Our target is an HPt domain-containing protein from Arthrobacter, and the sequence we have may be just one domain of it. HPt domains are best known for passing phosphoryl groups along signalling relays. The site we are looking at is almost entirely helical, a surface where hydrophobic side chains lie among small, polar and charged ones.

Here is the target: MLPALDEAVFATLAQELRSYPEALQFLADFDSMLPGRISRIGAALECGEGEEMTTALLSLHASAAMAGACELQHSTADALTTIRCSGVPLGYAHQLVLQLTDQAQHFTSSYRAFRHEAL

And here is our starting point, a minibinder of 63 residues: MSEKARILLRRFVREAKKAFKELIESAKSEGDEDYAKLLEELDKKFIEKVKEIDPDYKDEDEN

In silico complex, binder last:
Amino acid sequence: MLPALDEAVFATLAQELRSYPEALQFLADFDSMLPGRISRIGAALECGEGEEMTTALLSLHASAAMAGACELQHSTADALTTIRCSGVPLGYAHQLVLQLTDQAQHFTSSYRAFRHEAL
Amino acid sequence: MSEKARILLRRFVREAKKAFKELIESAKSEGDEDYAKLLEELDKKFIEKVKEIDPDYKDEDEN
């Protein structure tokens, strides 16, 4: 079961920062950057450049892991494996962007509900 | 750079390094040495950029 927002991961981030408000600010920043990060991934895949594809996917993967965005974390890891093993098949960039966009919307909804309860 | 920013940067680096290590190990296990070398070069460039932002950063792979 992959939650859209793992509250245990958030609690760990807040403990590391010793600040609940700064952990919430990280989630806000992560949420606001999602469209740009997904766009970067799509552009990199269409370009077919291995270095940029890997870098764009790792950037979203690492920040998703910090935010507790488990769906995005898992999907970016799978994408990294896919491009190594299979390359970038025709239509893959579009398919992945749609998948990540849906998961980003799911994260945003969960984050907004979580933020509302925490305030 | 604030202490909080440094904590976030170092957590980000740890998660990215985990993903790099998994990809490099997978490429090597399948005999894809060119891809493994590309990933190792990207990891080095990534660490160089981290050290420009946080000069005190110590890469765990250098231990």
């Amino acid at each position: 079961m992959l939650p859209a927002l793992d509250e245990a991961v958030f609690a760990t981030l807040a403990q590391e920062l010793r600040s609940y408000p700064e952990a919430l600010q990280f989630l806000a920043d992560f949420d606001s950057m999602l469209p740009g990060r997904i766009s970067r991934i799509g552009a990199a895949l269409e370009c077919g450049e291995g270095e940029e594809m890997t870098t764009a996917l790792l950037s979203l993967h690492a920040s998703a892991a910090m935010a507790g965005a488990c769906e995005l974390q898992h999907s970016t890891a799978d994408a990294l494996t896919t491009i190594r093993c299979s390359g970038v098949p025709l239509g893959y960039a579009h398919q992945l962007v749609l998948q990540l966009t849906d998961q980003a919307q799911h994260f945003t909804s969960s984050y907004r509900a979580f933020r509302h309860e925490a305030l | 750079m604030s202490e909080k920013a440094r904590i976030l940067l170092r957590r980000f680096v740890r998660e990215a390094k985990k993903a790099f290590k998994e990809l490099i190990e997978s490429a090597k296990s399948e005999g894809d040495e060119d891809y493994a070398k590309l990933l190792e070069e990207l990891d080095k460039k990534f660490i160089e950029k981290v050290k420009e932002i946080d000069p005190d950063y110590k890469d765990e792979d250098e231990n």

Every structure here is a computer model, and every effect on binding is predicted from those models rather than measured. A script chooses the replacements, and each design is built on, and compared with, the best one so far, which I'll call the template. Replacements are always in the binder. At the outset the template is the starting sequence, which the modelling cannot place on the target with any confidence.

We begin with E15R, and binding to the target under this replacement is predicted to be impaired. In the binder's first helix, a negative glutamate becomes a longer, positive arginine. Neither version has a dependable position on the target, so we have no contacts to explain the difference.

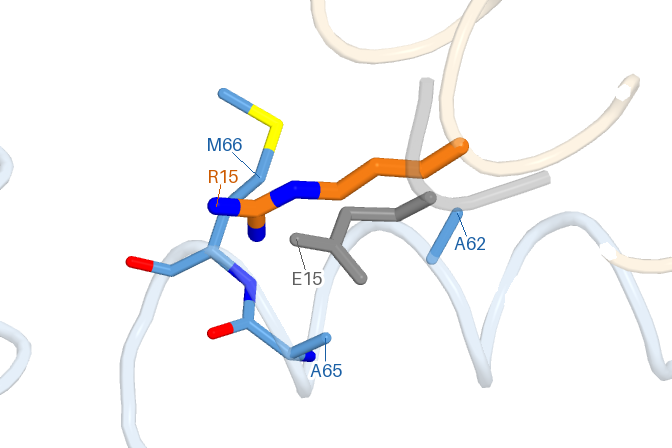
E15R near the target's Ala62, Ala65 and Met66, with the old side chain in gray, the new one in orange and the target's residues in blue. In every panel, a dashed line is a polar contact in that particular model; only those that persist from model to model count as bonds in the text.

Swapping in L8D is expected to leave us with a weaker binder. This trades a hydrophobic leucine in the first helix for a short, charged aspartate, which is costly to bury and less comfortable in a helix. Either property could matter, but the binder's placement is uncertain both before and after.

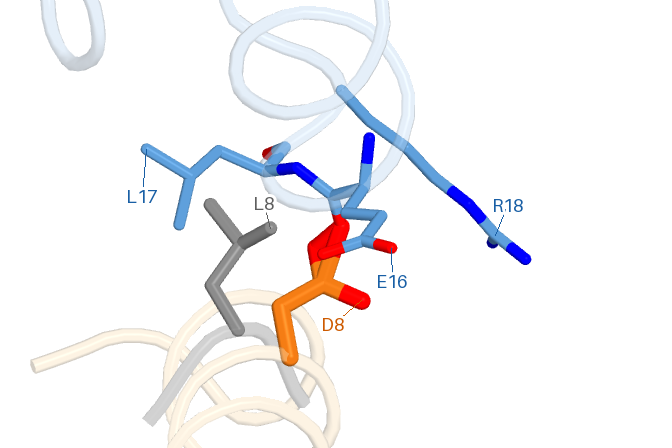
L8D with the target's Glu16, Leu17 and Arg18, the old binder laid onto the new pose.

If E15T + A27M is tested, the prediction is that it comes out behind the template. Both replacements are in the first helix, where threonine removes a charge and methionine adds flexible, hydrophobic bulk. No reliable complex emerges, and we cannot divide the loss between them.

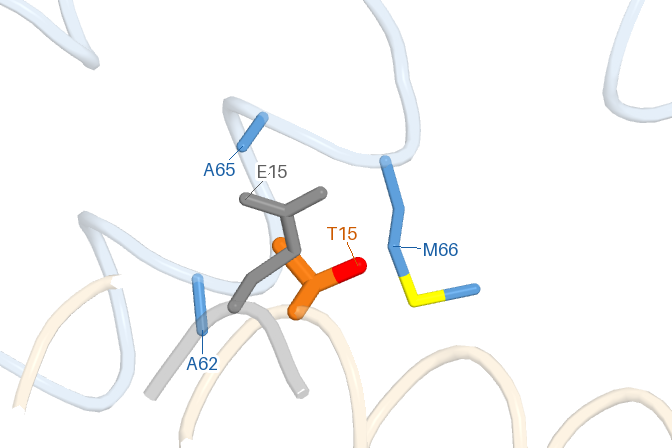
E15T beside the target's Ala62, Ala65 and Met66.

With R11E + F12Y, modelled binding is impaired. Here one position in the first helix goes from positive to negative, and its neighbour gains a hydroxyl on its aromatic ring. The binder still has no settled place on the target, which leaves the cause open.

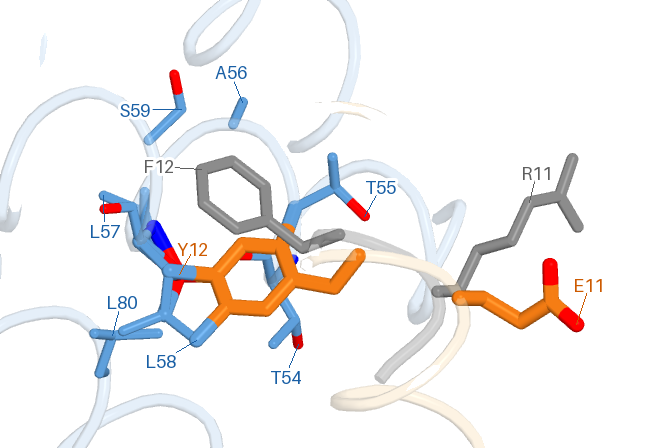
R11E + F12Y with the target's stretch from Thr54 to Ser59 and its Leu80, the old binder laid onto the new pose.

Swapping in K4E + E15F should, by the calculation, make a weaker binder. The charge near the start of the first helix is reversed, and Glu15 gives way to an aromatic ring. Every design that has altered Glu15 has now lost ground, although only the arginine came alone, and once again there are no trustworthy contacts to read.

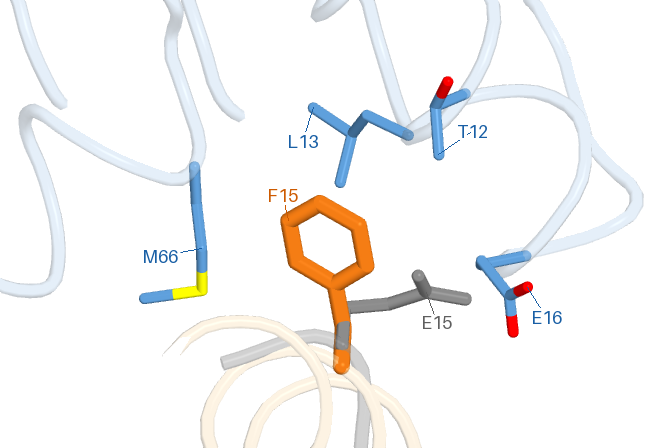
E15F with the target's Thr12, Leu13, Glu16 and Met66, the old binder laid onto the new pose.

If A19Q is tested, it is predicted to come out about level with the template. Where we could assign no partners to the alanine, we now have a pose to inspect. The glutamine, in the first helix, lies against the target's Leu58, His61 and Leu80, and its amide forms a hydrogen bond with His61. That is sensible chemistry for a partly polar patch, yet it brings no clear gain, so we keep Ala19. A plausible hydrogen bond does not by itself make a better design.

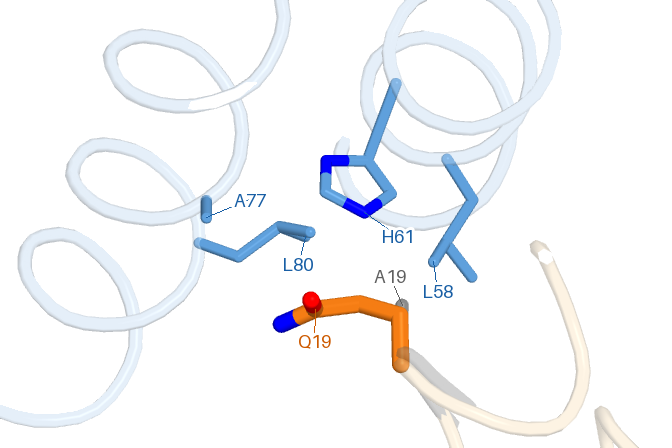
A19Q among the target's Leu58, His61, Ala77 and Leu80.

Binding under E30K is predicted to be roughly preserved. This is a charge reversal at the far end of the first helix. Since neither version docks convincingly, the tie says little about which charge belongs there, and the template stays as it is.

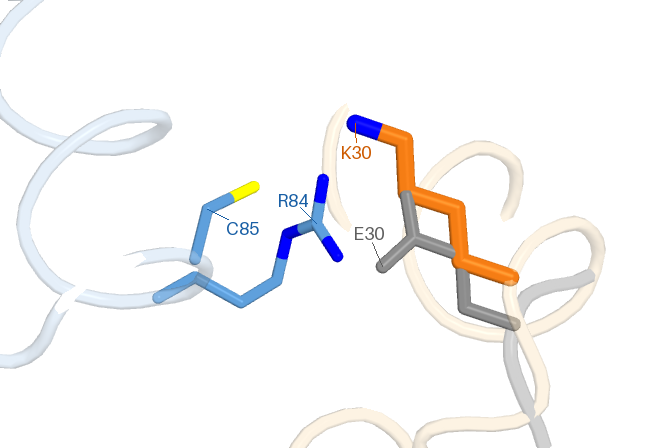
E30K near the target's Arg84 and Cys85.

Swapping in L8M + E15D is computed to weaken the binder. Both replacements look mild, since methionine stays hydrophobic and aspartate stays negative. But one gives up leucine's branched shape and the other shortens the reach of the charge. Without a credible pose, we cannot say which matters.

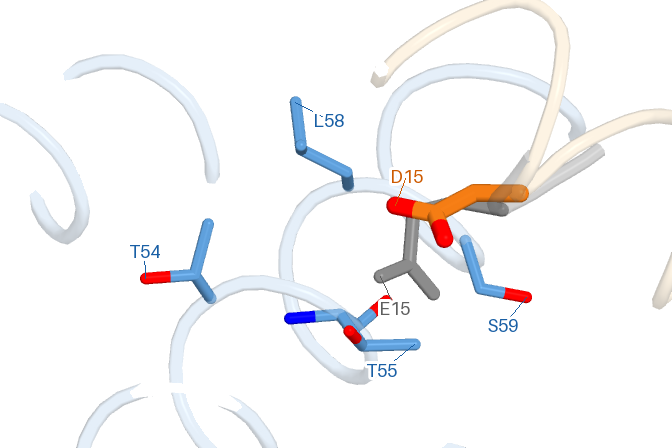
E15D with the target's Thr54, Thr55, Leu58 and Ser59, the old binder laid onto the new pose.

If K4Y + R11Y is tested, we expect it to fall behind the template. Two positive side chains along one side of the first helix become tyrosines. Aromatic rings often do well at interfaces, but these produce no firm placement, and the loss goes unexplained.

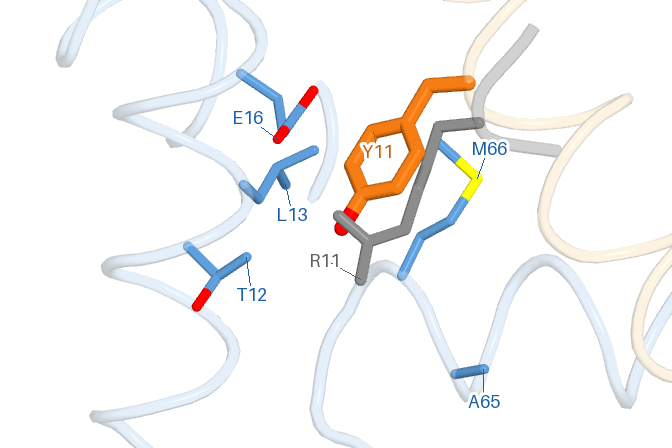
R11Y near the target's Thr12, Leu13, Glu16, Ala65 and Met66.

Under F20Y + E30D, predicted binding to the target is improved. We go from an uncertain placement to a defined one, with both new residues of the first helix touching the target. Tyr20 rests against the target's Leu58, a natural partner for an aromatic ring, while Asp30 forms a salt bridge with the target's Arg84. Each replacement is small, a hydroxyl added in one case and a methylene removed in the other. They arrive together, so this design cannot tell us which deserves the credit. Both go forward into the new template.

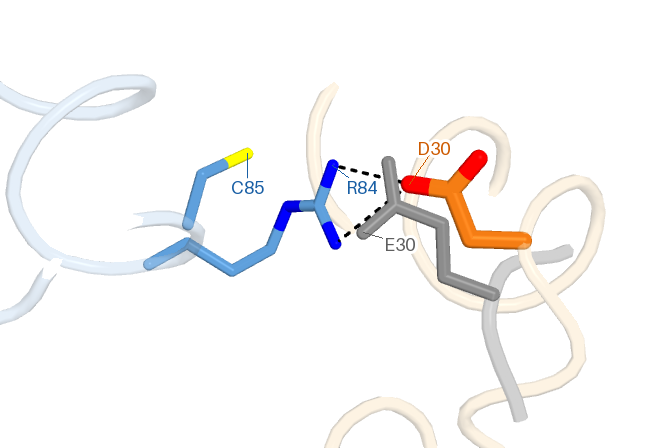
E30D beside the target's Arg84 and Cys85.

Swapping in K18R + Y35L is predicted to leave a weaker binder. In the template, Lys18 of the first helix has no consistent partner on the target, while Tyr35, in the second helix, leans on the target's Arg84. After the replacements, the pose becomes unreliable again. It is tempting to blame position 35, since it touches the target, but the arginine at 18 may contribute too.

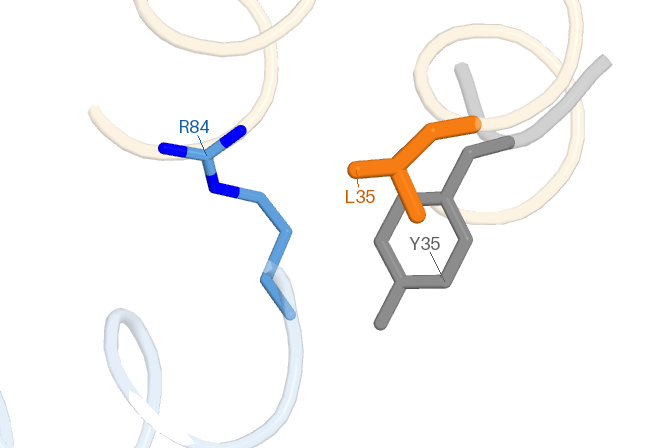
Y35L next to the target's Arg84.

If A16T is tested, the models put it far ahead of the template. The contacts hardly account for that. The alanine, in the first helix, only grazes the target's Ala62, and the threonine does the same. Its extra methyl and hydroxyl might subtly adjust how the helix sits, but that is conjecture. Thr16 joins Tyr20 and Asp30 in the template.

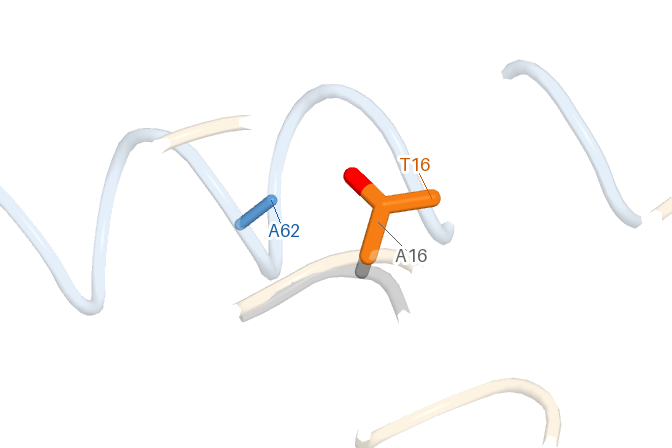
A16T beside the target's Ala62.

With L8N + E15D, binding is predicted to be severely impaired. This time we can see what is being given up. In the template, the binder's Leu8 nestles against the target's Leu17, Phe26 and Met66, and Glu15 lies over the target's Ala62 and Ala65. With the replacements, the binder no longer holds a dependable pose. Asparagine is a poor chemical match for that hydrophobic patch, and aspartate has less chain to lay across the alanines, so either or both may be responsible.

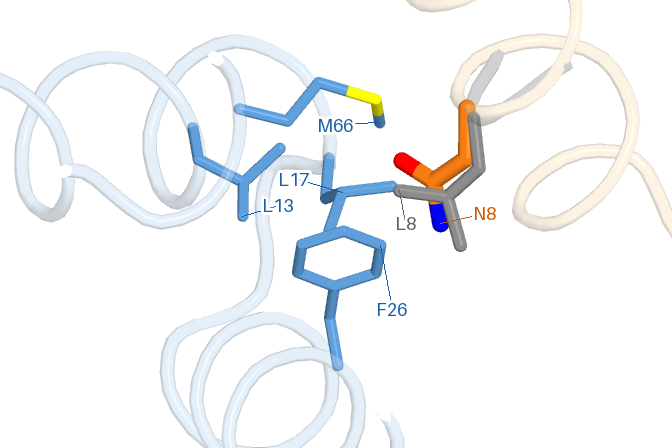
L8N with the target's Leu13, Leu17, Phe26 and Met66, the variant laid onto the earlier design's pose.

Swapping in L8F is expected to make a far weaker binder. Leucine's fit against the target's Leu17, Phe26 and Met66 gives way to an uncertain pose, even though phenylalanine is also hydrophobic. I infer that this patch cares about shape as well as greasiness. That would fit the earlier losses with aspartate, methionine and asparagine here, bearing in mind that the latter two came with another replacement.

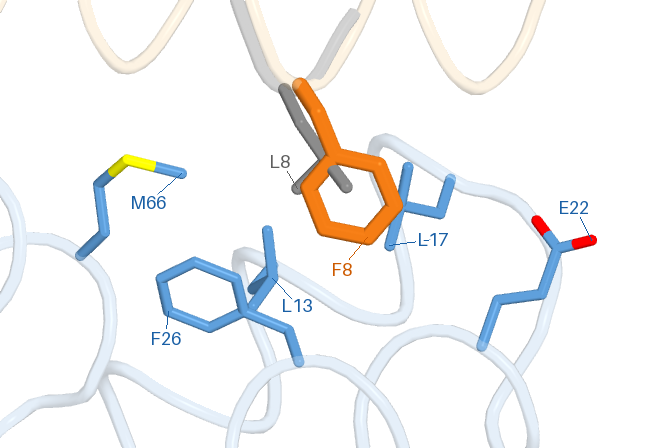
L8F among the target's Leu13, Leu17, Glu22, Phe26 and Met66.

If A19I is tested, it should trail the template in predicted binding. Locally it looks like progress, because alanine only brushes the target's Leu58 and His61, whereas isoleucine presses against them. But one helical turn along, the binder's Leu23 loses its own contact with Leu58. Perhaps the stiff, branched isoleucine gets in its neighbour's way, where the more flexible glutamine was tolerated in the starting sequence. Neither larger residue has bettered alanine.

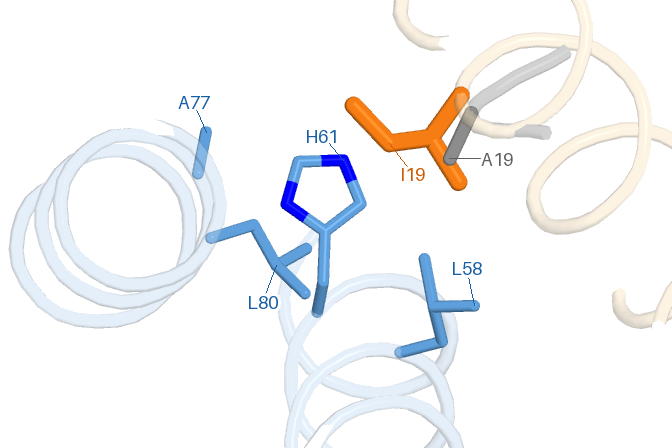
A19I among the target's Leu58, His61, Ala77 and Leu80.

Modelled binding under F12Q is badly impaired. The phenylalanine, in the first helix, covers the target's Ser59, Ala62 and Met66, while glutamine keeps only the methionine. Small residues like serine and alanine leave a shallow space that a broad ring can fill, and a slimmer, polar side chain probably leaves it partly empty. Tyrosine, which keeps the ring, also lost ground here, but it came with R11E, so we cannot judge it separately.

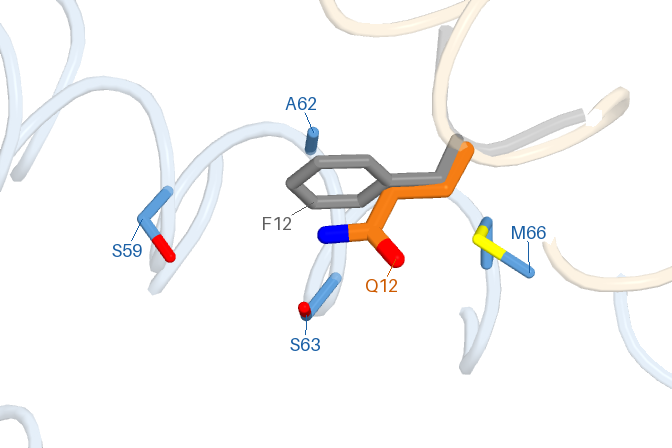
F12Q with the target's Ser59, Ala62, Ser63 and Met66.

Swapping in D32N is predicted to leave the binder much weaker. Position 32 is in the loop between the helices, and both aspartate and asparagine make only glancing contact with the target's Arg84. The visible change is next door, where the binder's Ser26 still touches Arg84 but loses its hydrogen bond to it. Asparagine is nearly the same shape as aspartate, so the likely reading is that the negative charge helps hold the arginine in place, even without close contact.

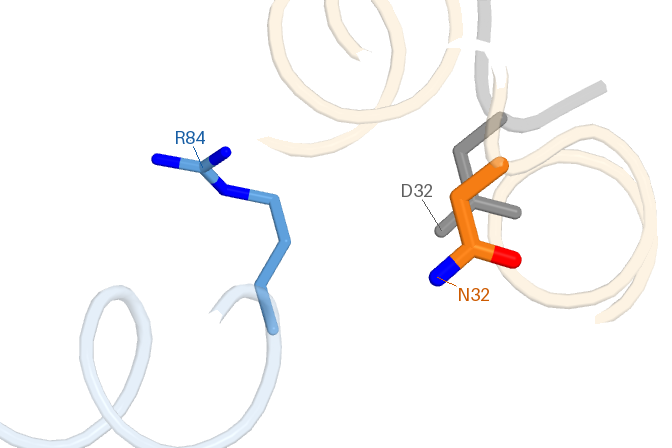
D32N near the target's Arg84.

If Y20F is tested, the prediction places it far behind the template. This restores the original phenylalanine while keeping Asp30 and Thr16, so it isolates the tyrosine's hydroxyl. Either ring sits against the target's Leu58, but with phenylalanine the binder's Leu8, well along the helix, loses touch with the target's Met66. The hydroxyl evidently matters in this template, perhaps by influencing how the whole helix is seated, although we see no hydrogen bond from it to the target.

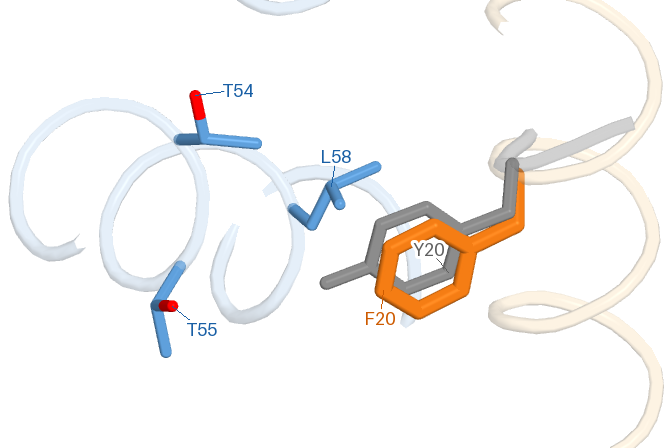
Y20F beside the target's Thr54, Thr55 and Leu58.

Binding to the target under Y35S is predicted to be improved. Serine, though much smaller than tyrosine, still touches the target's Arg84 from the second helix, and the binder's Asp32 now forms a salt bridge with that arginine. Removing the ring plausibly gives the charges room to meet. Leucine at this position, tried alongside K18R, did not help, which is compatible with a preference for something small and polar. Ser35 is carried forward.

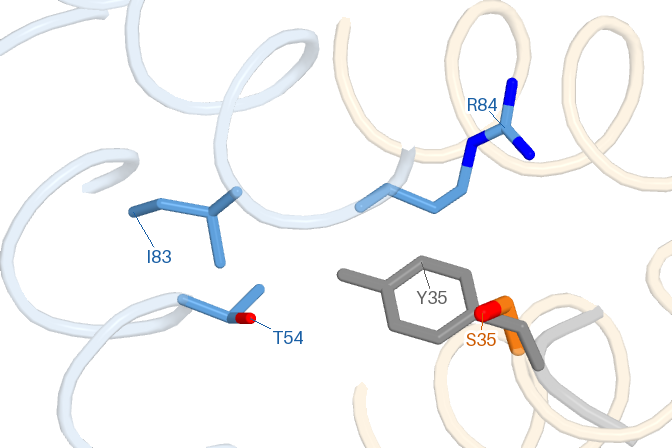
Y35S with the target's Thr54, Ile83 and Arg84.

That gives us the best design overall, which carries A16T + F20Y + E30D + Y35S. It has a confidently modelled interface and is predicted to bind far better than our starting point.

Here is its sequence: MSEKARILLRRFVRETKKAYKELIESAKSDGDEDSAKLLEELDKKFIEKVKEIDPDYKDEDEN

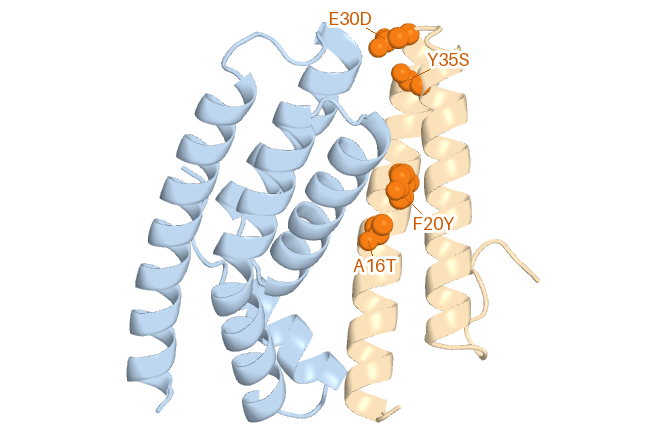
The whole final complex, with the target in pale blue, the binder in pale orange and the side chains that differ from the start as orange spheres.

So what does this target want? The predictions favor a long helix that lays well-fitted hydrophobic side chains along the site. That means leucine at binder position 8, against the target's Leu17, Phe26 and Met66, and phenylalanine at 12, over Ser59, Ala62 and Met66. Further along, they favor tyrosine at 20, on the target's Leu58, and a small alanine at 19, with the binder's Leu23 reaching Leu58 and Leu80. Glutamate is best kept at 15, over the target's Ala62 and Ala65, and threonine is preferred to alanine at 16, for reasons the contacts don't reveal.

Around the target's Arg84, the predictions favor negative charge and small polar groups. Aspartates at binder positions 30 and 32 form salt bridges, Ser26 supplies a hydrogen bond, and serine at 35 appears to leave them room. The target's acidic residues meet positive ones in the model, with the binder's Arg11 and Arg14 pairing with Glu16, and its Lys45 with Glu51. The binder's Lys4 and Ile7 lie on the target's Leu17, and its Leu38 and Leu42 on Glu51. These supporting contacts were never tested individually.

As for what to avoid, the predictions argue against a polar or aromatic residue at 8, trading the ring at 12 for a polar chain, branched bulk at 19, removing the hydroxyl at 20 and neutralizing the charge at 32.